# Substitutions in a minibinder against a HAD family hydrolase

The target is a HAD family hydrolase from the FCB group: MLGEKCDVIEAVVFDMDGLLVDSEPVWFEARRELLSRFGKRWTDADQEGLMGVSTATWVAYVWEKLEGAMARDEVLEHVVGIMAASYEHGDVPLLPGAVDALDYCAARFRVGLASGSPRVLIDAALTGADWHRYFEVVLSSDECAHGKPAPDVYLEVLRRMQVSPAQAVVLEDSSAGVRAGKAANAKVVAVPRAYTAPDDPGIGLADARIDSLRSLPDVLDAM

The starting design is a 64-residue minibinder: MTRKEKIIAELRAQKEAIKAGLFGIAKAIKEEMGDDSYDERHAVYRAITLVDDFYAEQENEVKR

Predicted complex (target, then binder):
């Protein structure tokens, strides 16, 4: 029956940052390293002020902190370059349960990846973690017209997989990511980070919430 | 409440108590070290994530 809630799950689409990869400290170290090359400091307050902001916003902020040491249009490339080198060296800090969740889903569903990170970082992380084999489709929001919370990256992954959103589950850790998955008309399981506010209204939009990817089999069975 | 449900409720209560303590430690580190505490506080947040992981595994064991 069209529109019924009992659609069988065919695909699971993973976010990357904050779900599979503990990328925030990698961003912190890359920015700290870049600024230190020019005798500048990158502080906790700087990093905390950028949590959840757009690429354009954090690039402008880092550029201002560099006080003219670097052209604004080079900032993204240098920060991303530092991170990509770290990932390719195999320094991909995995979140607990990530491998088990990928193994579980790849054995049972078609699997995609939809990330807000630039494509070069996604590729570096997948290479360093040896995870390319899990994903039928890998897409960056940078390859779409609009980033999260707009649904573009999830709609395009599912279109390439030829899977209806009604038969897909999106796994996300962030308010913007949950909003993107819901806007795509997919079911969303939220796995928020420890420091996410307990009552975050974007997280509250998810169809289910779990504290750990180790609970993923149970929540998928209940859907 | 079944025995399994009671055990799971006890595991969750233990988890929340441990996490509350770890959040308190992260706060204390911030107060002590100020703007030079990211690495230390991140280590505590990672410990909280590992606590969630551990207790999710324990719940899975009980359900088996």
């Amino acid at each position: 029956m069209l529109g019924e809630k009992c659609d069988v799950i065919e695909a699971v689409v993973f976010d990357m940052d904050g779900l599979l990869v503990d990328s925030e400290p990698v961003w912190f170290e890359a920015r700290r390293e870049l600024l230190s090359r020019f005798g500048k400091r990158w502080t906790d307050a700087d990093q905390e002020g950028l949590m959840g902001v757009s690429t354009a916003t954090w690039v402008a902020y880092v550029w201002e902190k560099l006080e003219g040491a670097m052209a604004r249009d080079e900032v993204l490339e240098h920060v991303v370059g530092i991170m990509a080198a770290s990932y390719e060296h195999g320094d991909v800090p995995l979140l607990p349960g990530a491998v088990d969740a990928l193994d579980y889903c790849a054995a049972r569903f078609r699997v995609g990846l939809a990330s807000g990170s630039p494509r070069v970082l996604i590729d570096a992380a997948l290479t360093g973690a040896d995870w390319h084999r899990y994903f039928e489709v890998v897409l960056s929001s940078d390859e779409c017209a609009h980033g999260k919370p707009a649904p573009d990256v999830y709609l395009e992954v599912l279109r390439r997989m030829q899977v209806s959103p009604a038969q897909a589950v999106v796994l996300e850790d962030s308010s913007a990511g949950v909003r993107a998955g819901k806007a795509a008309n997919a079911k969303v399981v939220a796995v928020p980070r420890a420091y996410t506010a307990p009552d975050d209204p974007g997280i509250g939009l998810a169809d289910a919430r779990i504290d750990s990817l180790r609970s993923l089999p149970d929540v998928l069975d209940a859907m | 409440m079944t025995r399994k449900e009671k055990i799971i409720a006890e595991l969750r209560a233990q988890k929340e108590a441990i996490k509350a303590g770890l959040f308190g430690i992260a706060k204390a580190i911030k107060e002590e070290m100020g703007d030079d505490s990211y690495d230390e506080r991140h280590a505590v947040y990672r410990a909280i994530t590992l606590v969630d992981d551990f207790y999710a595994e324990q719940e899975n064991e009980v359900k088996r």

The site combines acidic target residues (Asp22, Asp44, Glu48, Asp211, Asp218), basic ones (Arg32, Arg214) and nonpolar surfaces (Pro25, Phe28, Pro96, Ala194, Tyr195). The binder has two helices, and the second makes most of the contacts. Below, residues belong to the binder unless marked as the target's.

All structures and outcomes here are computed, not measured.

## Round 1: Lys15 to Tyr, Arg46 to Asn

Does this pair make the binder stick better?

Prediction: No, binding gets much worse. In the starting design, Lys15 forms a salt bridge with target Asp211, and Arg46 forms one with target Asp22 while hydrogen-bonding to the target's Leu94 backbone. The variant has no reliable pose, plausibly because neutral replacements forfeit both bridges.

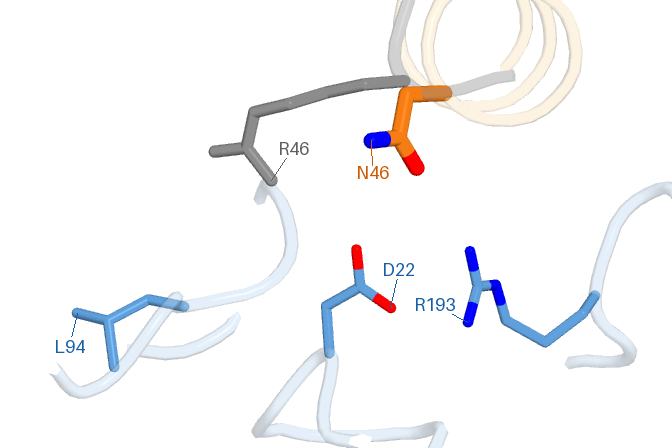
Arg46 to Asn near target Asp22, Leu94 and Arg193, with the old side chain gray, the new one orange and the target blue. Each close-up shows one of several predicted models, with close polar atoms joined by dashes; only those that persist from model to model count as bonds in the text.

## Round 2: Glu16 to Asp, Glu57 to Ile

Does the binder bind better with these substitutions?

Prediction: Yes, better. Glu16 sits near the like charge of target Asp211, whereas the shorter Asp makes no steady contact. Glu57 only grazes target Arg214, but Ile packs against it, probably using the arginine's hydrocarbon stem. Both substitutions carry forward.

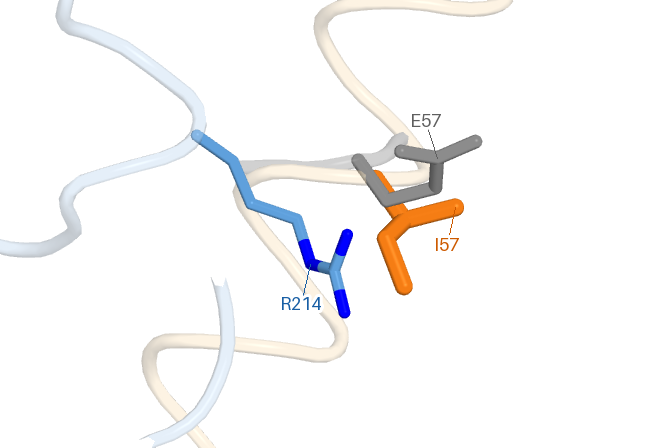
Glu57 to Ile beside target Arg214.

## Round 3: Ile57 to Glu

What does restoring Glu do to the interaction?

Prediction: It loosens it. The packing against target Arg214 dwindles to a graze. Since Asp16 stays, this isolates a benefit from Ile57, which apparently suits this spot better than an opposite charge does. The running best keeps Ile.

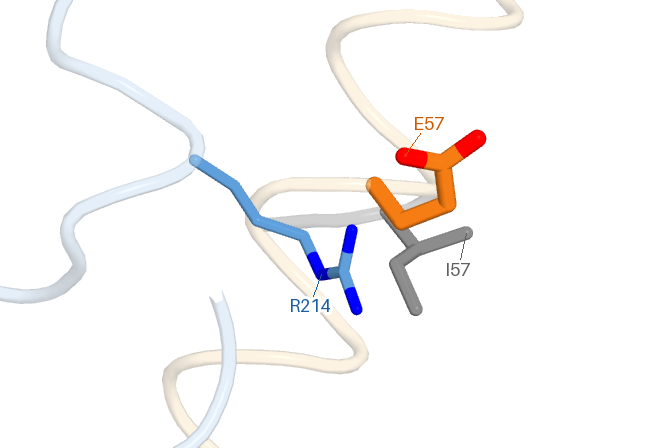
Ile57 to Glu beside target Arg214.

## Round 4: Asp36 to Asn, Arg41 to Tyr

Would this pair compromise the binder's hold?

Prediction: Yes, it likely would. Loop position 36 hardly touches the target either way. The binder's Arg41, however, has salt bridges to target Asp44 and Glu48, while Tyr only brushes the latter. That loss is the likelier cause.

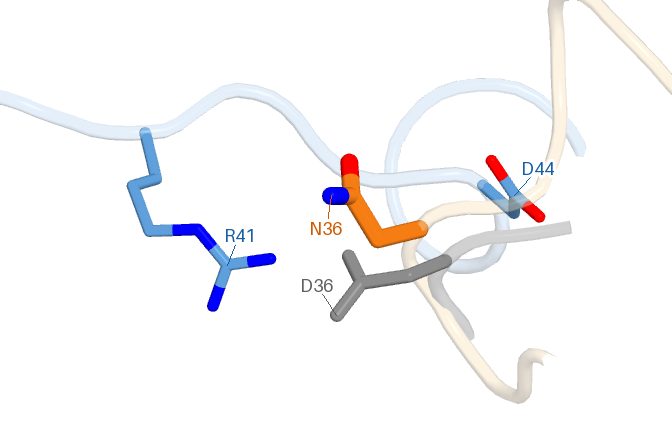
Asp36 to Asn near the target's Arg41 and Asp44.

## Round 5: Phe23 to His, Ile48 to Glu

Is the binder improved by these substitutions?

Prediction: It appears not; binding worsens sharply. Phe23 and Ile48, one from each helix, both rest on target Ala194. Polar replacements probably suit its methyl group poorly, and no dependable pose emerges.

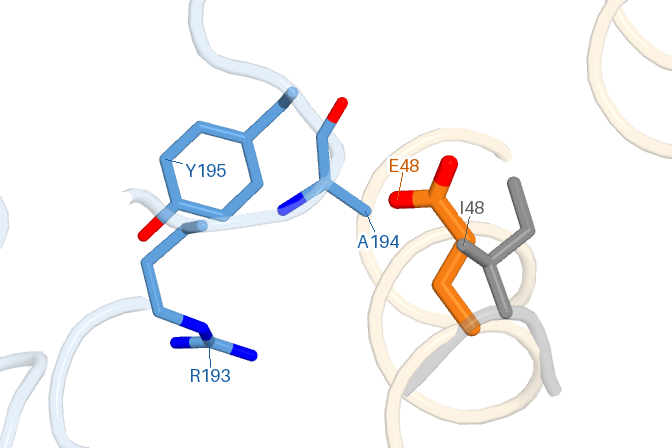
Ile48 to Glu, overlaid on the earlier pose, near target Arg193, Ala194 and Tyr195.

## Round 6: Leu50 to Trp, Asn60 to Trp

Are two tryptophans deleterious to binding?

Prediction: Yes, severely. Leu50 skims target Pro96, and Asn60 hydrogen-bonds to the target's Arg214 backbone. The variant cannot be placed with confidence; added bulk or the loss of that bond could be responsible.

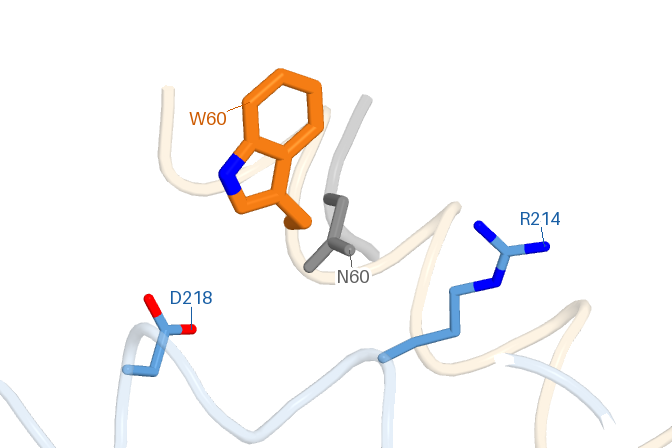
Asn60 to Trp near target Arg214 and Asp218.

## Round 7: His42 to Trp, Leu50 to Phe

Do these larger rings help the binder stick?

Prediction: No, binding stays roughly where it is. His42 packs against target Tyr195, and Trp extends that to target Glu24 and Pro25. Phe50 gives up leucine's faint touch on target Pro96. Wider contact brings no net gain, and neither substitution is kept.

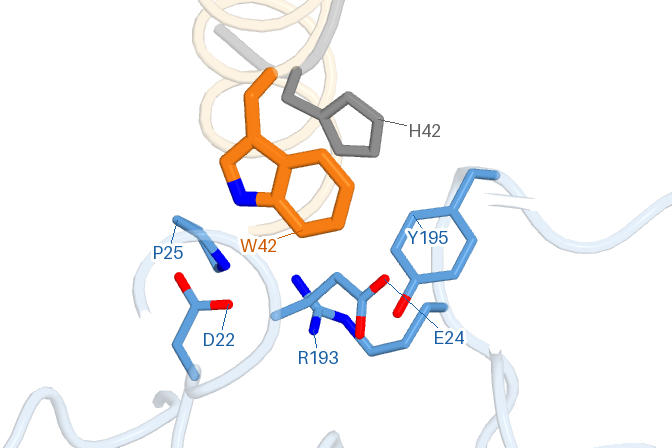
His42 to Trp among target Asp22, Glu24, Pro25, Arg193 and Tyr195.

## Round 8: Tyr38 to Trp, Ala56 to Gly

Does the binder bind better with this pair?

Prediction: No, far worse. Tyr38 lies against target Pro25, Phe28 and Asp44, while Ala56 lightly touches target Ser212, Arg214 and Ser215. No trustworthy pose remains. Trp may fit badly, or flexible Gly may weaken the second helix.

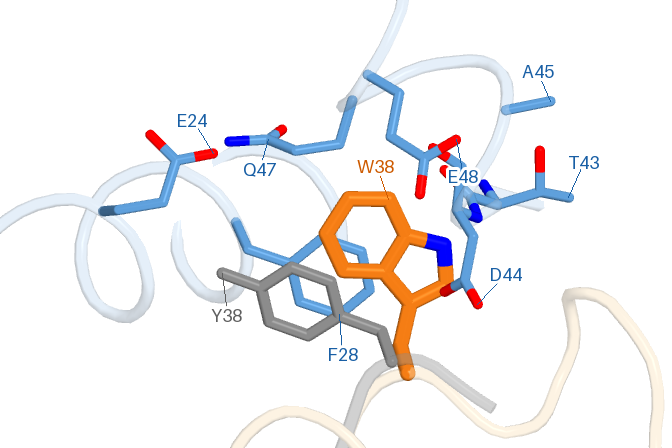
Tyr38 to Trp, overlaid on the earlier pose, near target Phe28, Asp44, Gln47 and Glu48.

## Round 9: Lys15 to Glu

What does this charge reversal do to the interaction?

Prediction: It loosens it greatly. An acid replaces the salt-bridge partner of target Asp211, and the pose becomes uncertain. Together with round 1, this suggests that position 15 needs a positive charge.

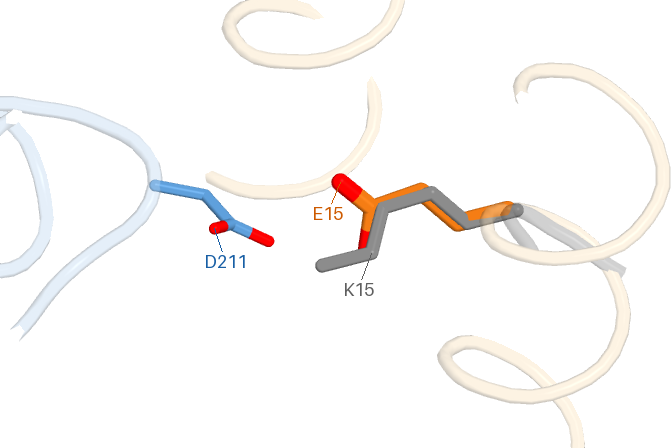
Lys15 to Glu, overlaid on the earlier pose, near target Asp211.

## Round 10: Asp52 to Asn

Would this substitution compromise the hold?

Prediction: Unlikely; the hold probably tightens. Asp52 presses against target Asp211, putting two negative charges together. Asn has nearly the same shape and keeps the packing, presumably without the repulsion. It joins the running best.

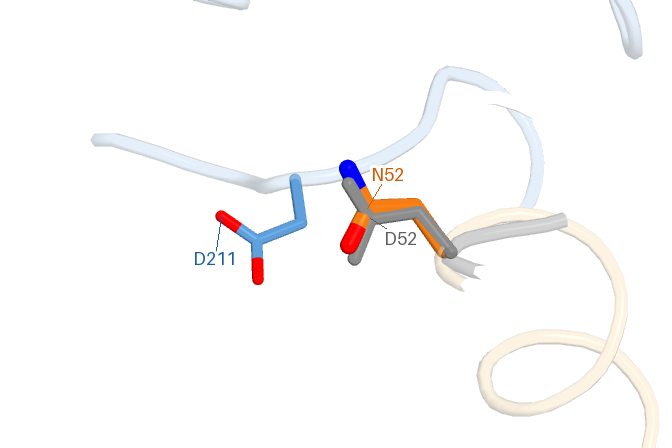
Asp52 to Asn beside target Asp211.

## Round 11: Lys19 to Val, Asn60 to Phe

Is the binder improved by this pair?

Prediction: It appears not; binding is much weaker. In the running best, Lys19 also bridges to target Asp211, and Asn60 bonds to the target's Arg214 backbone. Nonpolar side chains can do neither, which may explain why no convincing pose is found.

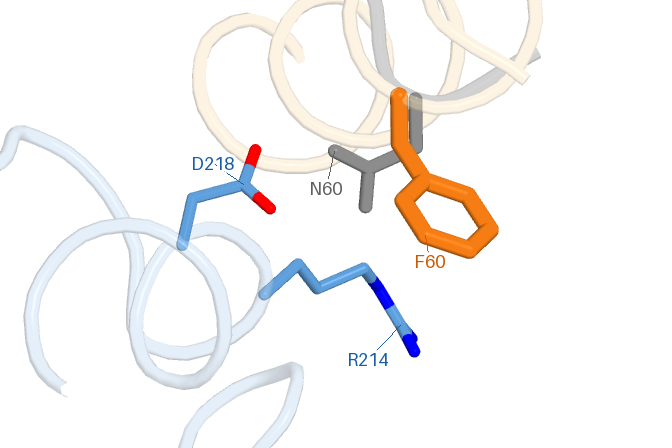
Asn60 to Phe, overlaid on the earlier pose, near target Arg214 and Asp218.

## Round 12: Gly34 to Tyr

Is this loop substitution deleterious to binding?

Prediction: Yes, strongly. Gly34 scarcely reaches target Asp44, so its contacts do not explain the loss of a reliable pose. The turn between the helices may need backbone angles that glycine adopts most easily.

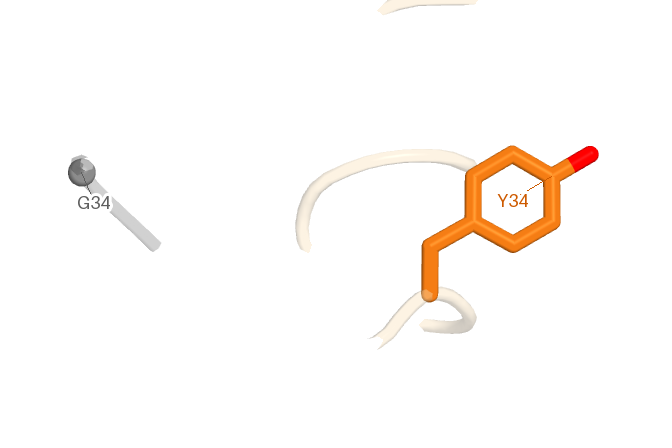
Gly34 to Tyr, overlaid on the earlier pose, with no target residue close enough to draw.

## Round 13: Tyr38 to Leu

Does leucine make the binder stick better?

Prediction: No, binding gets far worse. Tyr38 packs against target Pro25 and Phe28 and hydrogen-bonds to the target's Glu24 backbone. Leu loses all of these and lies against target Asp44, Gln47 and Glu48, though the backbone bond to target Asp44 survives. Tyrosine's ring and reach seem to matter.

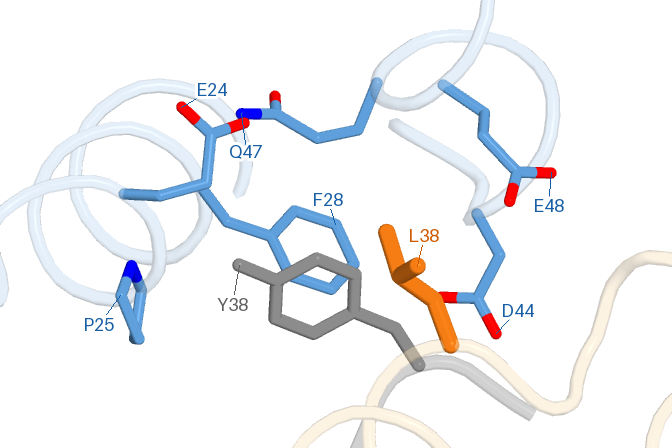
Tyr38 to Leu among target Glu24, Pro25, Phe28, Asp44, Gln47 and Glu48.

## Round 14: Ala9 to Leu, His42 to Tyr

Does the binder bind better with these two?

Prediction: Yes, better. His42 now only grazes target Pro25 and Tyr195. Tyr packs against both, plus target Asp22 and Glu24, and hydrogen-bonds to target Asp22 and Arg193, bonds not seen with Trp in round 7. Position 9 has no steady contact either way, so Tyr42 is the likelier contributor, though it is not tested alone. Both carry forward.

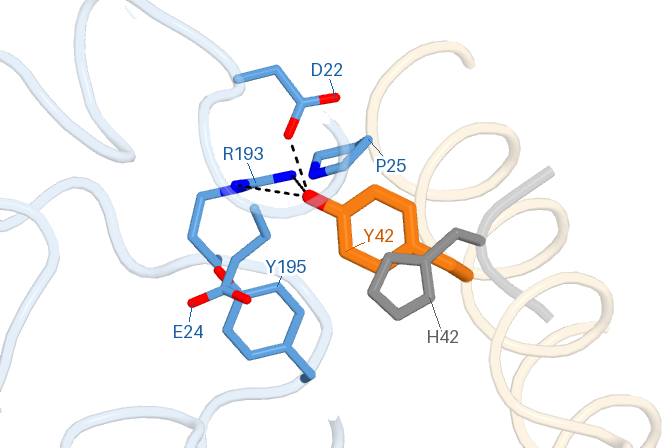
His42 to Tyr among target Asp22, Glu24, Pro25, Arg193 and Tyr195.

## Round 15: Tyr38 to Met, Asn60 to Gln

What does this pair do to the interaction?

Prediction: It loosens it. Tyr38 now packs against target Phe28, Asp44, Gln47, Glu48 and Met51, and Met keeps all but the last. Gln60 preserves the bond to the target's Arg214 backbone. Losing the ring may be the cost, but the longer amide could also contribute.

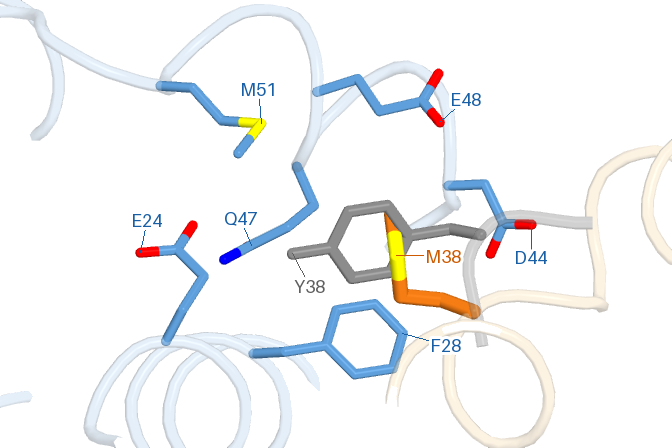
Tyr38 to Met near target Phe28, Asp44, Gln47, Glu48 and Met51.

## Round 16: Asp39 to Asn, Asp53 to Arg

Would replacing these acids compromise the hold?

Prediction: Yes, probably badly. Asp39 pairs with target Arg32, and Asp53 with target Arg214. The substitutions remove both acids and put a positive charge by target Arg214, plausibly explaining the lack of a settled pose.

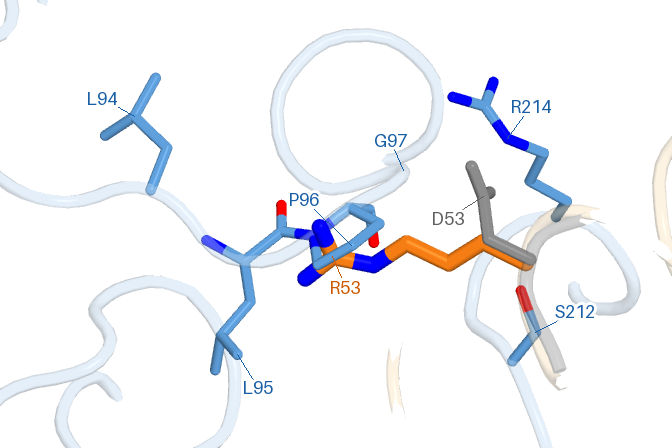
Asp53 to Arg, overlaid on the earlier pose, near target Pro96, Ser212 and Arg214.

## Round 17: Arg46 to Lys, Lys63 to Phe

Is the binder improved by these substitutions?

Prediction: It appears not; binding drops steeply. Arg46 bridges to target Asp22, which the shorter Lys hardly reaches despite sharing its charge. Lys63 bridges to target Asp218, while Phe finds no steady contact. Either loss could matter.

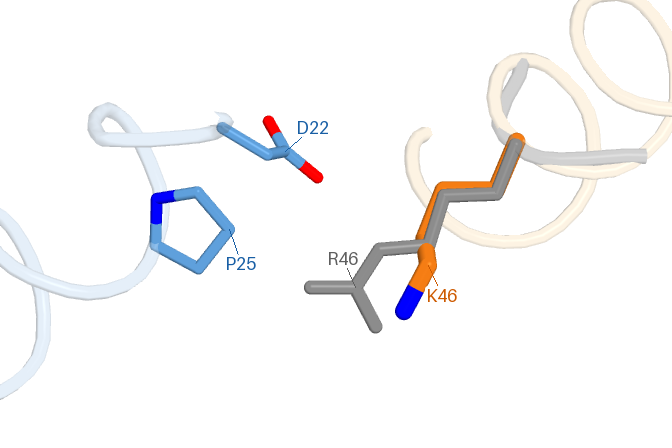
Arg46 to Lys near target Asp22 and Pro25.

## Round 18: Tyr45 to Lys, Asn60 to Leu

Is this pair deleterious to binding?

Prediction: Yes, markedly. Tyr45 covers target Ala194 and Tyr195, a surface that probably suits a ring better than a charge. Leu also cannot make Asn60's hydrogen bond to the target's Arg214 backbone. The variant has no credible pose.

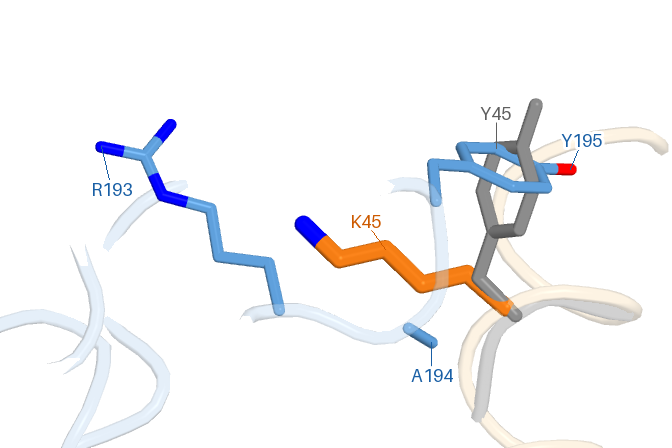
Tyr45 to Lys near target Arg193, Ala194 and Tyr195.

## The final design

The best design overall comes from round 14: MTRKEKIILELRAQKDAIKAGLFGIAKAIKEEMGDDSYDERYAVYRAITLVNDFYAIQENEVKR

It carries Ala9 to Leu, Glu16 to Asp, His42 to Tyr, Asp52 to Asn and Glu57 to Ile. Its interface is modelled with confidence, and it is predicted to bind far better than the start.

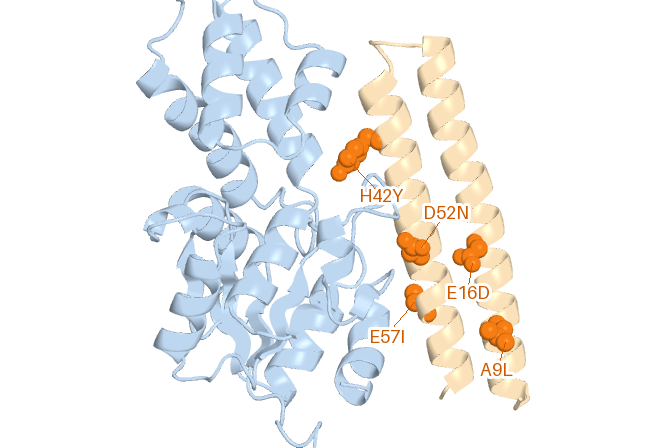
The final complex, with the target pale blue, the binder pale orange and side chains that differ from the start as orange spheres.

## What this target wants

Around target Asp211, the predictions favor positive or neutral partners: Lys15, Asn52 and probably Lys19. Beside target Arg214, they favor nonpolar Ile57 over Glu. Tyr38 is preferred against target Phe28, and Gly34 in the loop.

The remaining preferences come from paired substitutions and are less certain. The predictions favor Tyr42 for packing and hydrogen bonding near target Asp22, and Phe23, Tyr45 and Ile48 over target Ala194. They also favor keeping Asn60's bond to the target backbone and the salt bridges of Arg41, Arg46 and Lys63 to target acids and of Asp39 and Asp53 to target arginines.

Designs are predicted to fare worse with acids facing target Asp211, polar groups replacing the cover on target Ala194, bulk at position 34, or salt-bridge partners that are neutralized or shortened.